Designing a nanobody against a Kazal-like domain

The target was a Kazal-like domain-containing protein from Bradyrhizobium, and the binder was a nanobody of 121 residues.

Target sequence: MRKGLFVAITFALGLATMLPGSAGAVGPGRTCGGIAGITCNAGLYCDFPAGQCGRFDMTGVCRRKPTICRRIYMPVCGCNDHTFGNDCERQAAGVSLLHQGRCWFQ

Starting nanobody: QVQLVESGGRLVQTGGSLRLSCAASGDTSSIILAGWFRQAPGKEREFVAAIKWNSGKTYYADSVAGRFTISRDNAKNTVALQMNSLKPEDTAIYYCAAIALLSGTDEEEYWGQGTQVTVSS

The site combined the target's strand residues Asp81, Leu98, His99 and Gln100 with loop residues including Ala50, Gly51, Arg55, Trp104 and Phe105. Numbering is sequential along each chain, not by an antibody scheme. All structures and binding effects here came from computation, not experiment. The starting nanobody served as the first lead.

By the model's reckoning, the Asn54Gly variant in CDR2 bound about as well as the current lead, which was retained. Asparagine had made a backbone hydrogen bond to target Arg55, which glycine only grazed, so that bond seemed dispensable.

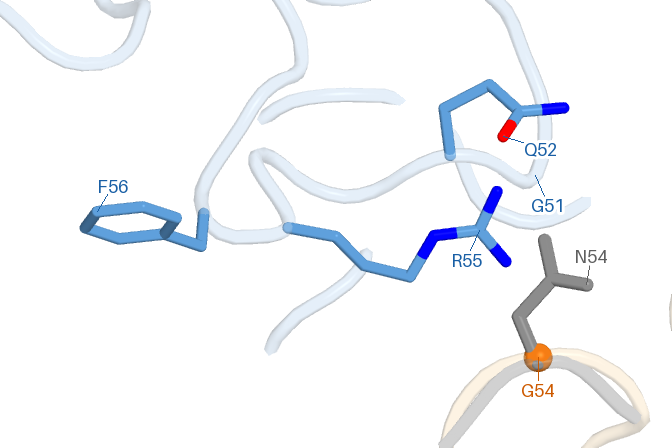
Asn54Gly near target Gln52 and Arg55, with the old side chain gray, the new orange and target residues blue. Dashes in these pictures mark polar contacts in a single prediction; only those that persist from model to model count as bonds in the text.

Introducing Thr105Asp into CDR3 kept the predicted affinity about level, and the change was dropped. Neither residue touched the target steadily, so the added charge had no evident partner.

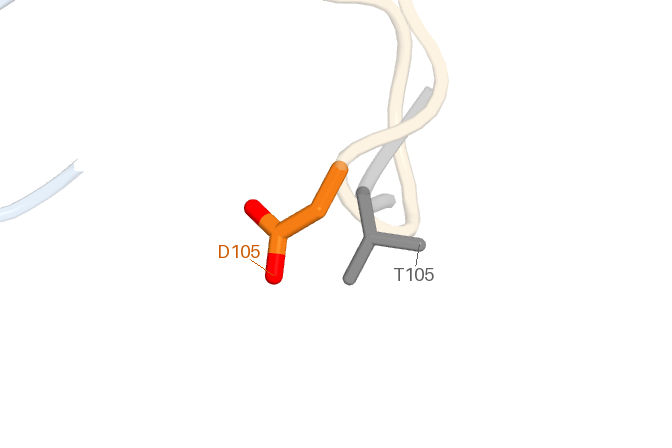
Thr105Asp, with no target residue close enough to be drawn.

The affinity of the Leu101Arg variant, also in CDR3, was predicted to rise, and it became the current lead. Both side chains packed against target Ala50, leaving the gain unexplained by contacts. Arginine may suit a partly exposed position, since its stem can pack while its charged tip stays in water.

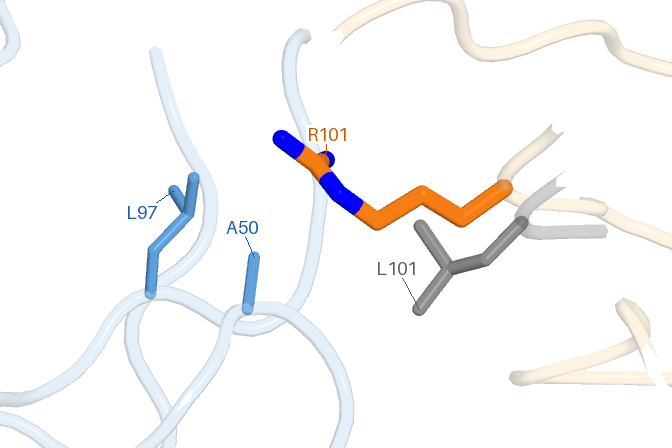
Leu101Arg beside target Ala50 and Leu97.

When Leu33Tyr was applied in CDR1, binding was expected to weaken, so the lead stood. Leucine had rested against target Trp104 and Phe105. Tyrosine kept these contacts, reached target Leu98 and His99, and hydrogen-bonded to the latter. Binder Ile32 also gained Leu98, but binder Lys52 lost both that residue and its hydrogen bond to the backbone of target Cys79. The larger ring probably made its contacts at a neighbour's expense.

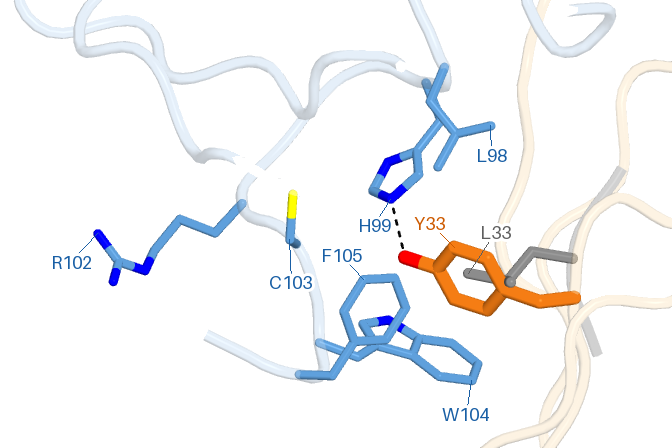
Leu33Tyr among target Leu98, His99, Trp104 and Phe105.

A variant combining Tyr59Phe in CDR2 with Ala98Leu and Ile99Thr in CDR3 was modelled as a weaker binder than the current lead and was discarded. Phenylalanine lacked the hydroxyl that had bonded to target Asp81. The shorter threonine gave up packing on target His99 and Trp104, while position 98 remained marginal to the interface. Binder Glu107 also lost its hold on target Gln100. Any of these losses could have contributed.

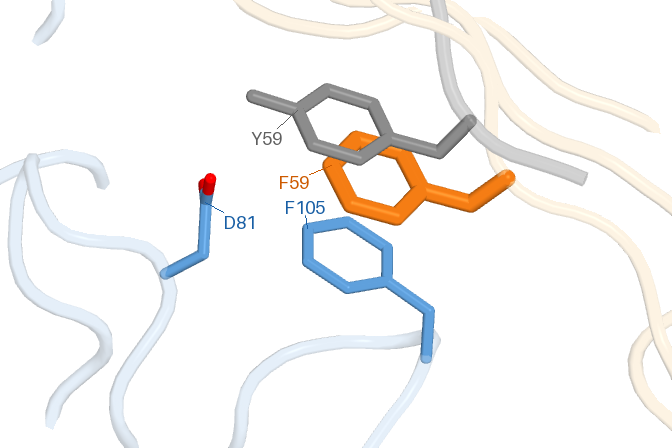
Tyr59Phe beside target Asp81 and Phe105.

Introducing Ile32Val, Leu33Val and Gly35Ala into CDR1 lowered the predicted affinity sharply, and the lead was kept. In the lead, Ile32 met target Gly51, Leu33 met Trp104 and Phe105, and Gly35 skimmed Trp104. Shortening two side chains may have loosened this packing, but the variant could not be placed reliably on the target.

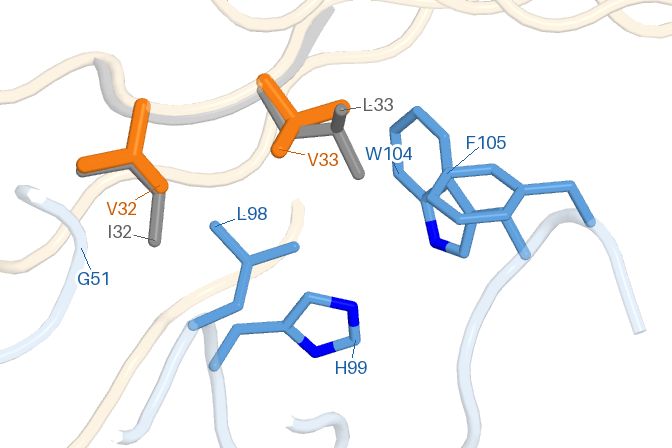
Leu33Val and Ile32Val, laid onto the earlier pose, near target Gly51, Trp104 and Phe105.

With Asn54Asp and Lys57Tyr in CDR2 and Glu109Ile in CDR3, predicted affinity sank far below that of the current lead, which stayed. The original residues had supplied hydrogen bonds to target Gln52 and Arg55, a salt bridge to Asp81 and a hydrogen bond to Trp104, respectively. No dependable binding arrangement emerged, so the loss could not be assigned to one change.

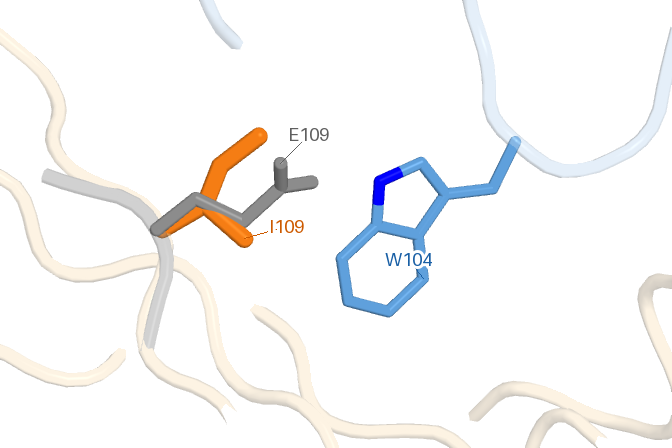
Glu109Ile, laid onto the earlier pose, beside target Trp104.

When Glu107Thr was applied in CDR3, binding was expected to strengthen, and this variant became the current lead. Threonine gave up packing on target Gln100 but kept the hydrogen bond to its backbone and the contact with target His99. Binder Thr105 now reached target Leu97 and bonded through backbone to Gln100, and binder Ile32 met Leu98. The shorter side chain may have let the loop settle closer, outweighing hydrogen bonds lost by binder Lys52 and Glu109.

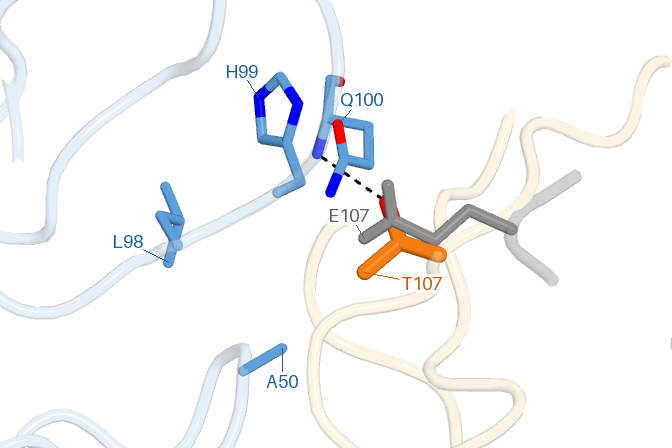
Glu107Thr near target His99 and Gln100.

The variant carrying Ile32Leu, Ile99Thr and Gly104Glu was computed to bind more weakly than the current lead and was set aside. Leucine kept target Gly51 but lost Ala50 and Leu98, while the other two positions kept their partners. Binder Thr105 lost its contacts, although Asp106, Thr107 and Glu109 gained hydrogen bonds. Poorer packing was a plausible cause, but no change was isolated.

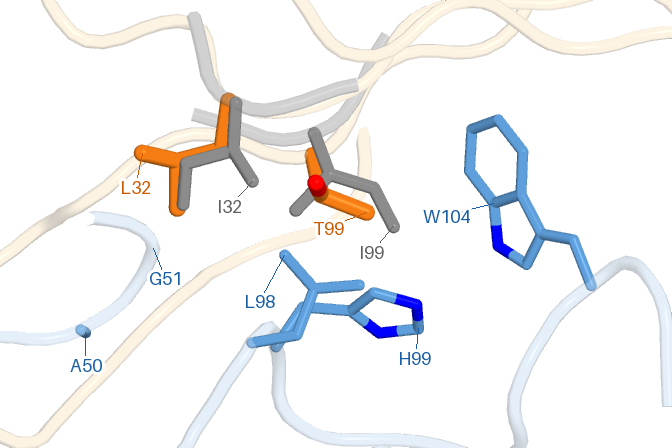
Ile32Leu and Ile99Thr near target Ala50, Gly51, Leu98, His99 and Trp104.

Introducing Glu109Asp left the predicted affinity much the same, and the lead was unchanged. Glutamate had lain against target Trp104, whereas the shorter aspartate made no lasting contact. That packing apparently contributed little.

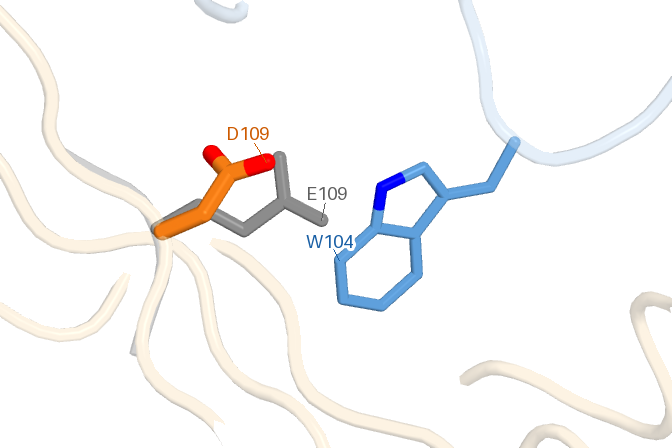
Glu109Asp beside target Trp104.

The predicted affinity of a variant with Ile32Leu, Leu33Thr and Ala34Leu fell far below the current lead's, and it was rejected. Its position on the target was uncertain. Threonine put a small polar group where leucine had met target Trp104 and Phe105, and the changes on either side may also have disturbed CDR1.

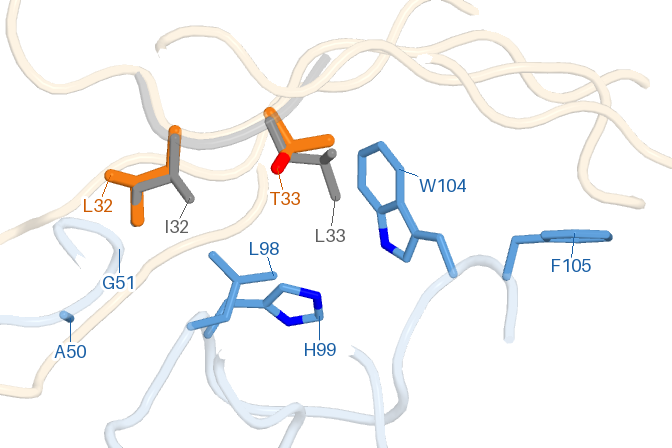
Ile32Leu and Leu33Thr near target Gly51, Leu98, Trp104 and Phe105.

When Lys57Arg was applied, binding was expected to persist about unchanged, so lysine stayed. Arginine kept the positive charge but only brushed target Asp81, suggesting that this salt bridge mattered little.

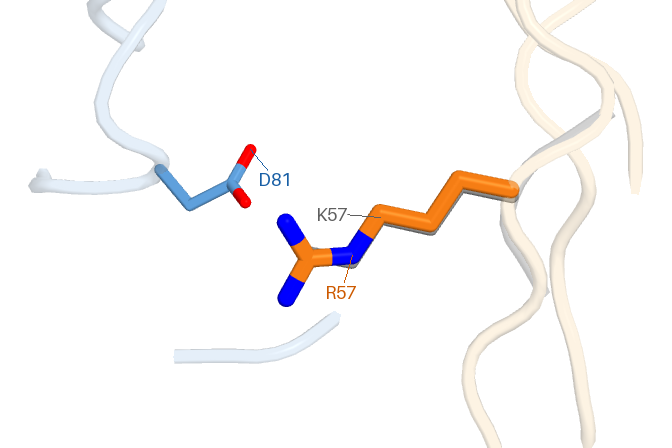
Lys57Arg beside target Asp81.

By the model's reckoning, the Leu33Phe variant was a far weaker binder than the current lead, which was retained. Phenylalanine still met target Trp104 and Phe105, and binder Glu109 regained its bond to Trp104. However, binder Ile32 lost target Leu98, and binder Ala50 lost Phe105. As with tyrosine, a rigid ring seemed to unsettle its neighbours, this time with no hydrogen bond of its own in return.

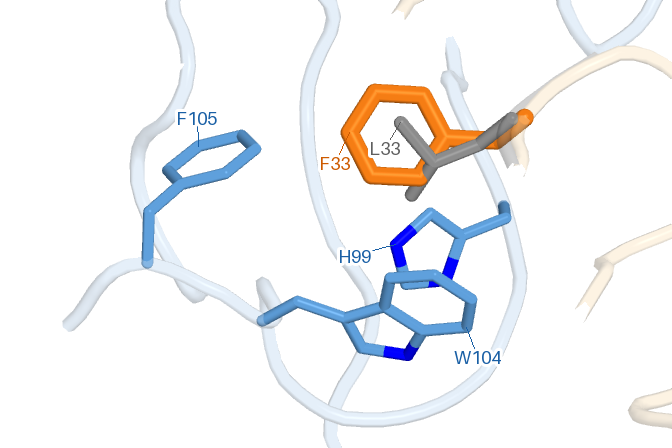
Leu33Phe against target His99, Trp104 and Phe105.

Introducing Ser55Thr into CDR2 with Ile99His and Gly104Tyr in CDR3 raised the predicted affinity, and all three entered the current lead. Threonine packed on target Arg55 as serine had. Histidine preserved the packing on target His99 and Trp104 and added hydrogen bonds to both. Tyrosine kept glycine's backbone bond with target Ala50, lay against Phe48 and Pro49, and hydrogen-bonded to the backbone of Asp47 and Val61. Both rings combined packing with polar bonding, a plausible source of the gain, though neither was tested alone.

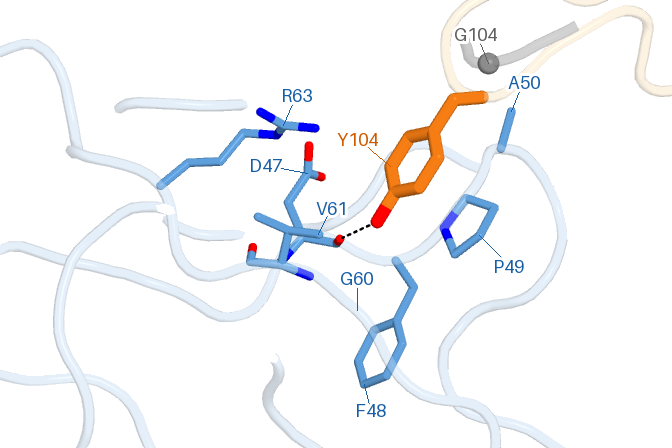
Gly104Tyr among target Asp47, Phe48, Pro49, Ala50 and Val61.

With Ile32Arg, Tyr59Phe and Arg101Ile together, predicted affinity dropped far below that of the current lead, which stood. The binder shifted on the target. Arg32 left target Gly51 and formed a salt bridge to Asp81, to which Phe59 could not hydrogen-bond, while Ile101 traded target Ala50 for Leu98 and His99. Binder Phe47 and Ala50 both lost target Trp104, a loss the new contacts apparently could not offset.

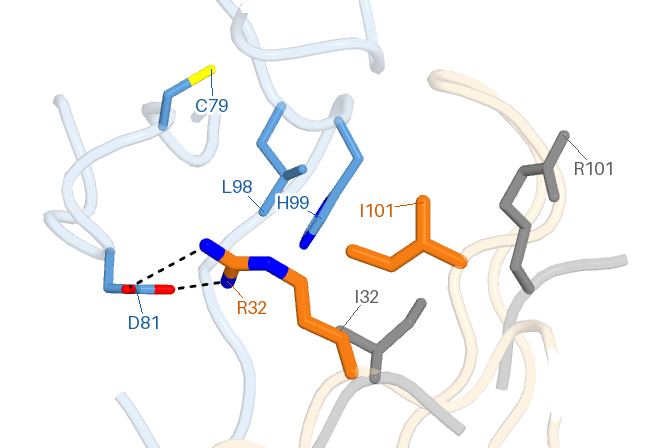
Ile32Arg and Arg101Ile near target Asp81, Leu98 and His99, with the old binder laid onto the new pose.

When Ala50Asn in CDR2 was applied with Ala97Ser and Glu109Asp in CDR3, binding was expected to weaken greatly, and the variant was discarded. All three original residues had touched target Trp104, and the model found no convincing fit for the variant. Because Glu109Asp alone had been tolerated in an earlier lead, the polar replacements for the alanines were the likelier cause.

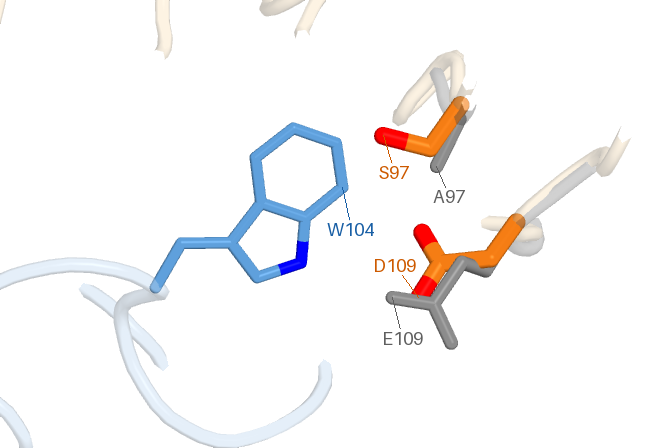
Glu109Asp and Ala97Ser, laid onto the earlier pose, beside target Trp104.

The best design carried Ser55Thr, Ile99His, Leu101Arg, Gly104Tyr and Glu107Thr. It was predicted to bind far better than the starting nanobody, with a confidently modelled interface.

Final nanobody: QVQLVESGGRLVQTGGSLRLSCAASGDTSSIILAGWFRQAPGKEREFVAAIKWNTGKTYYADSVAGRFTISRDNAKNTVALQMNSLKPEDTAIYYCAAHARLSYTDTEEYWGQGTQVTVSS

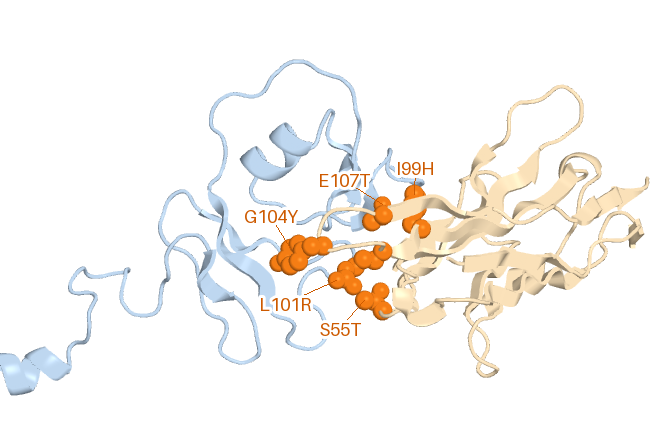
The final complex, with the target pale blue, the binder pale orange and side chains changed from the start as orange spheres.

Overall, the predictions favored a close, mostly nonpolar fit around target Trp104 and Phe105, supplied by binder Leu33, framework Phe37 and Phe47, and the small Ala50 and Ala97. Target Leu98 was met by binder Ile32 and Lys52, and target Asp81 by the charge of Lys52 and the hydroxyl of Tyr59. In CDR3, the predictions favored arginine at 101, a short polar threonine at 107 and, as part of a joint change, hydrogen-bonding rings at 99 and 104. Positions 54, 57, 105 and 109 each tolerated the single change tried. The clearest thing to avoid was an aromatic ring at 33. Combinations that replaced Ile32, removed the Tyr59 hydroxyl, put threonine at 99 or made the two alanines polar were also disfavored.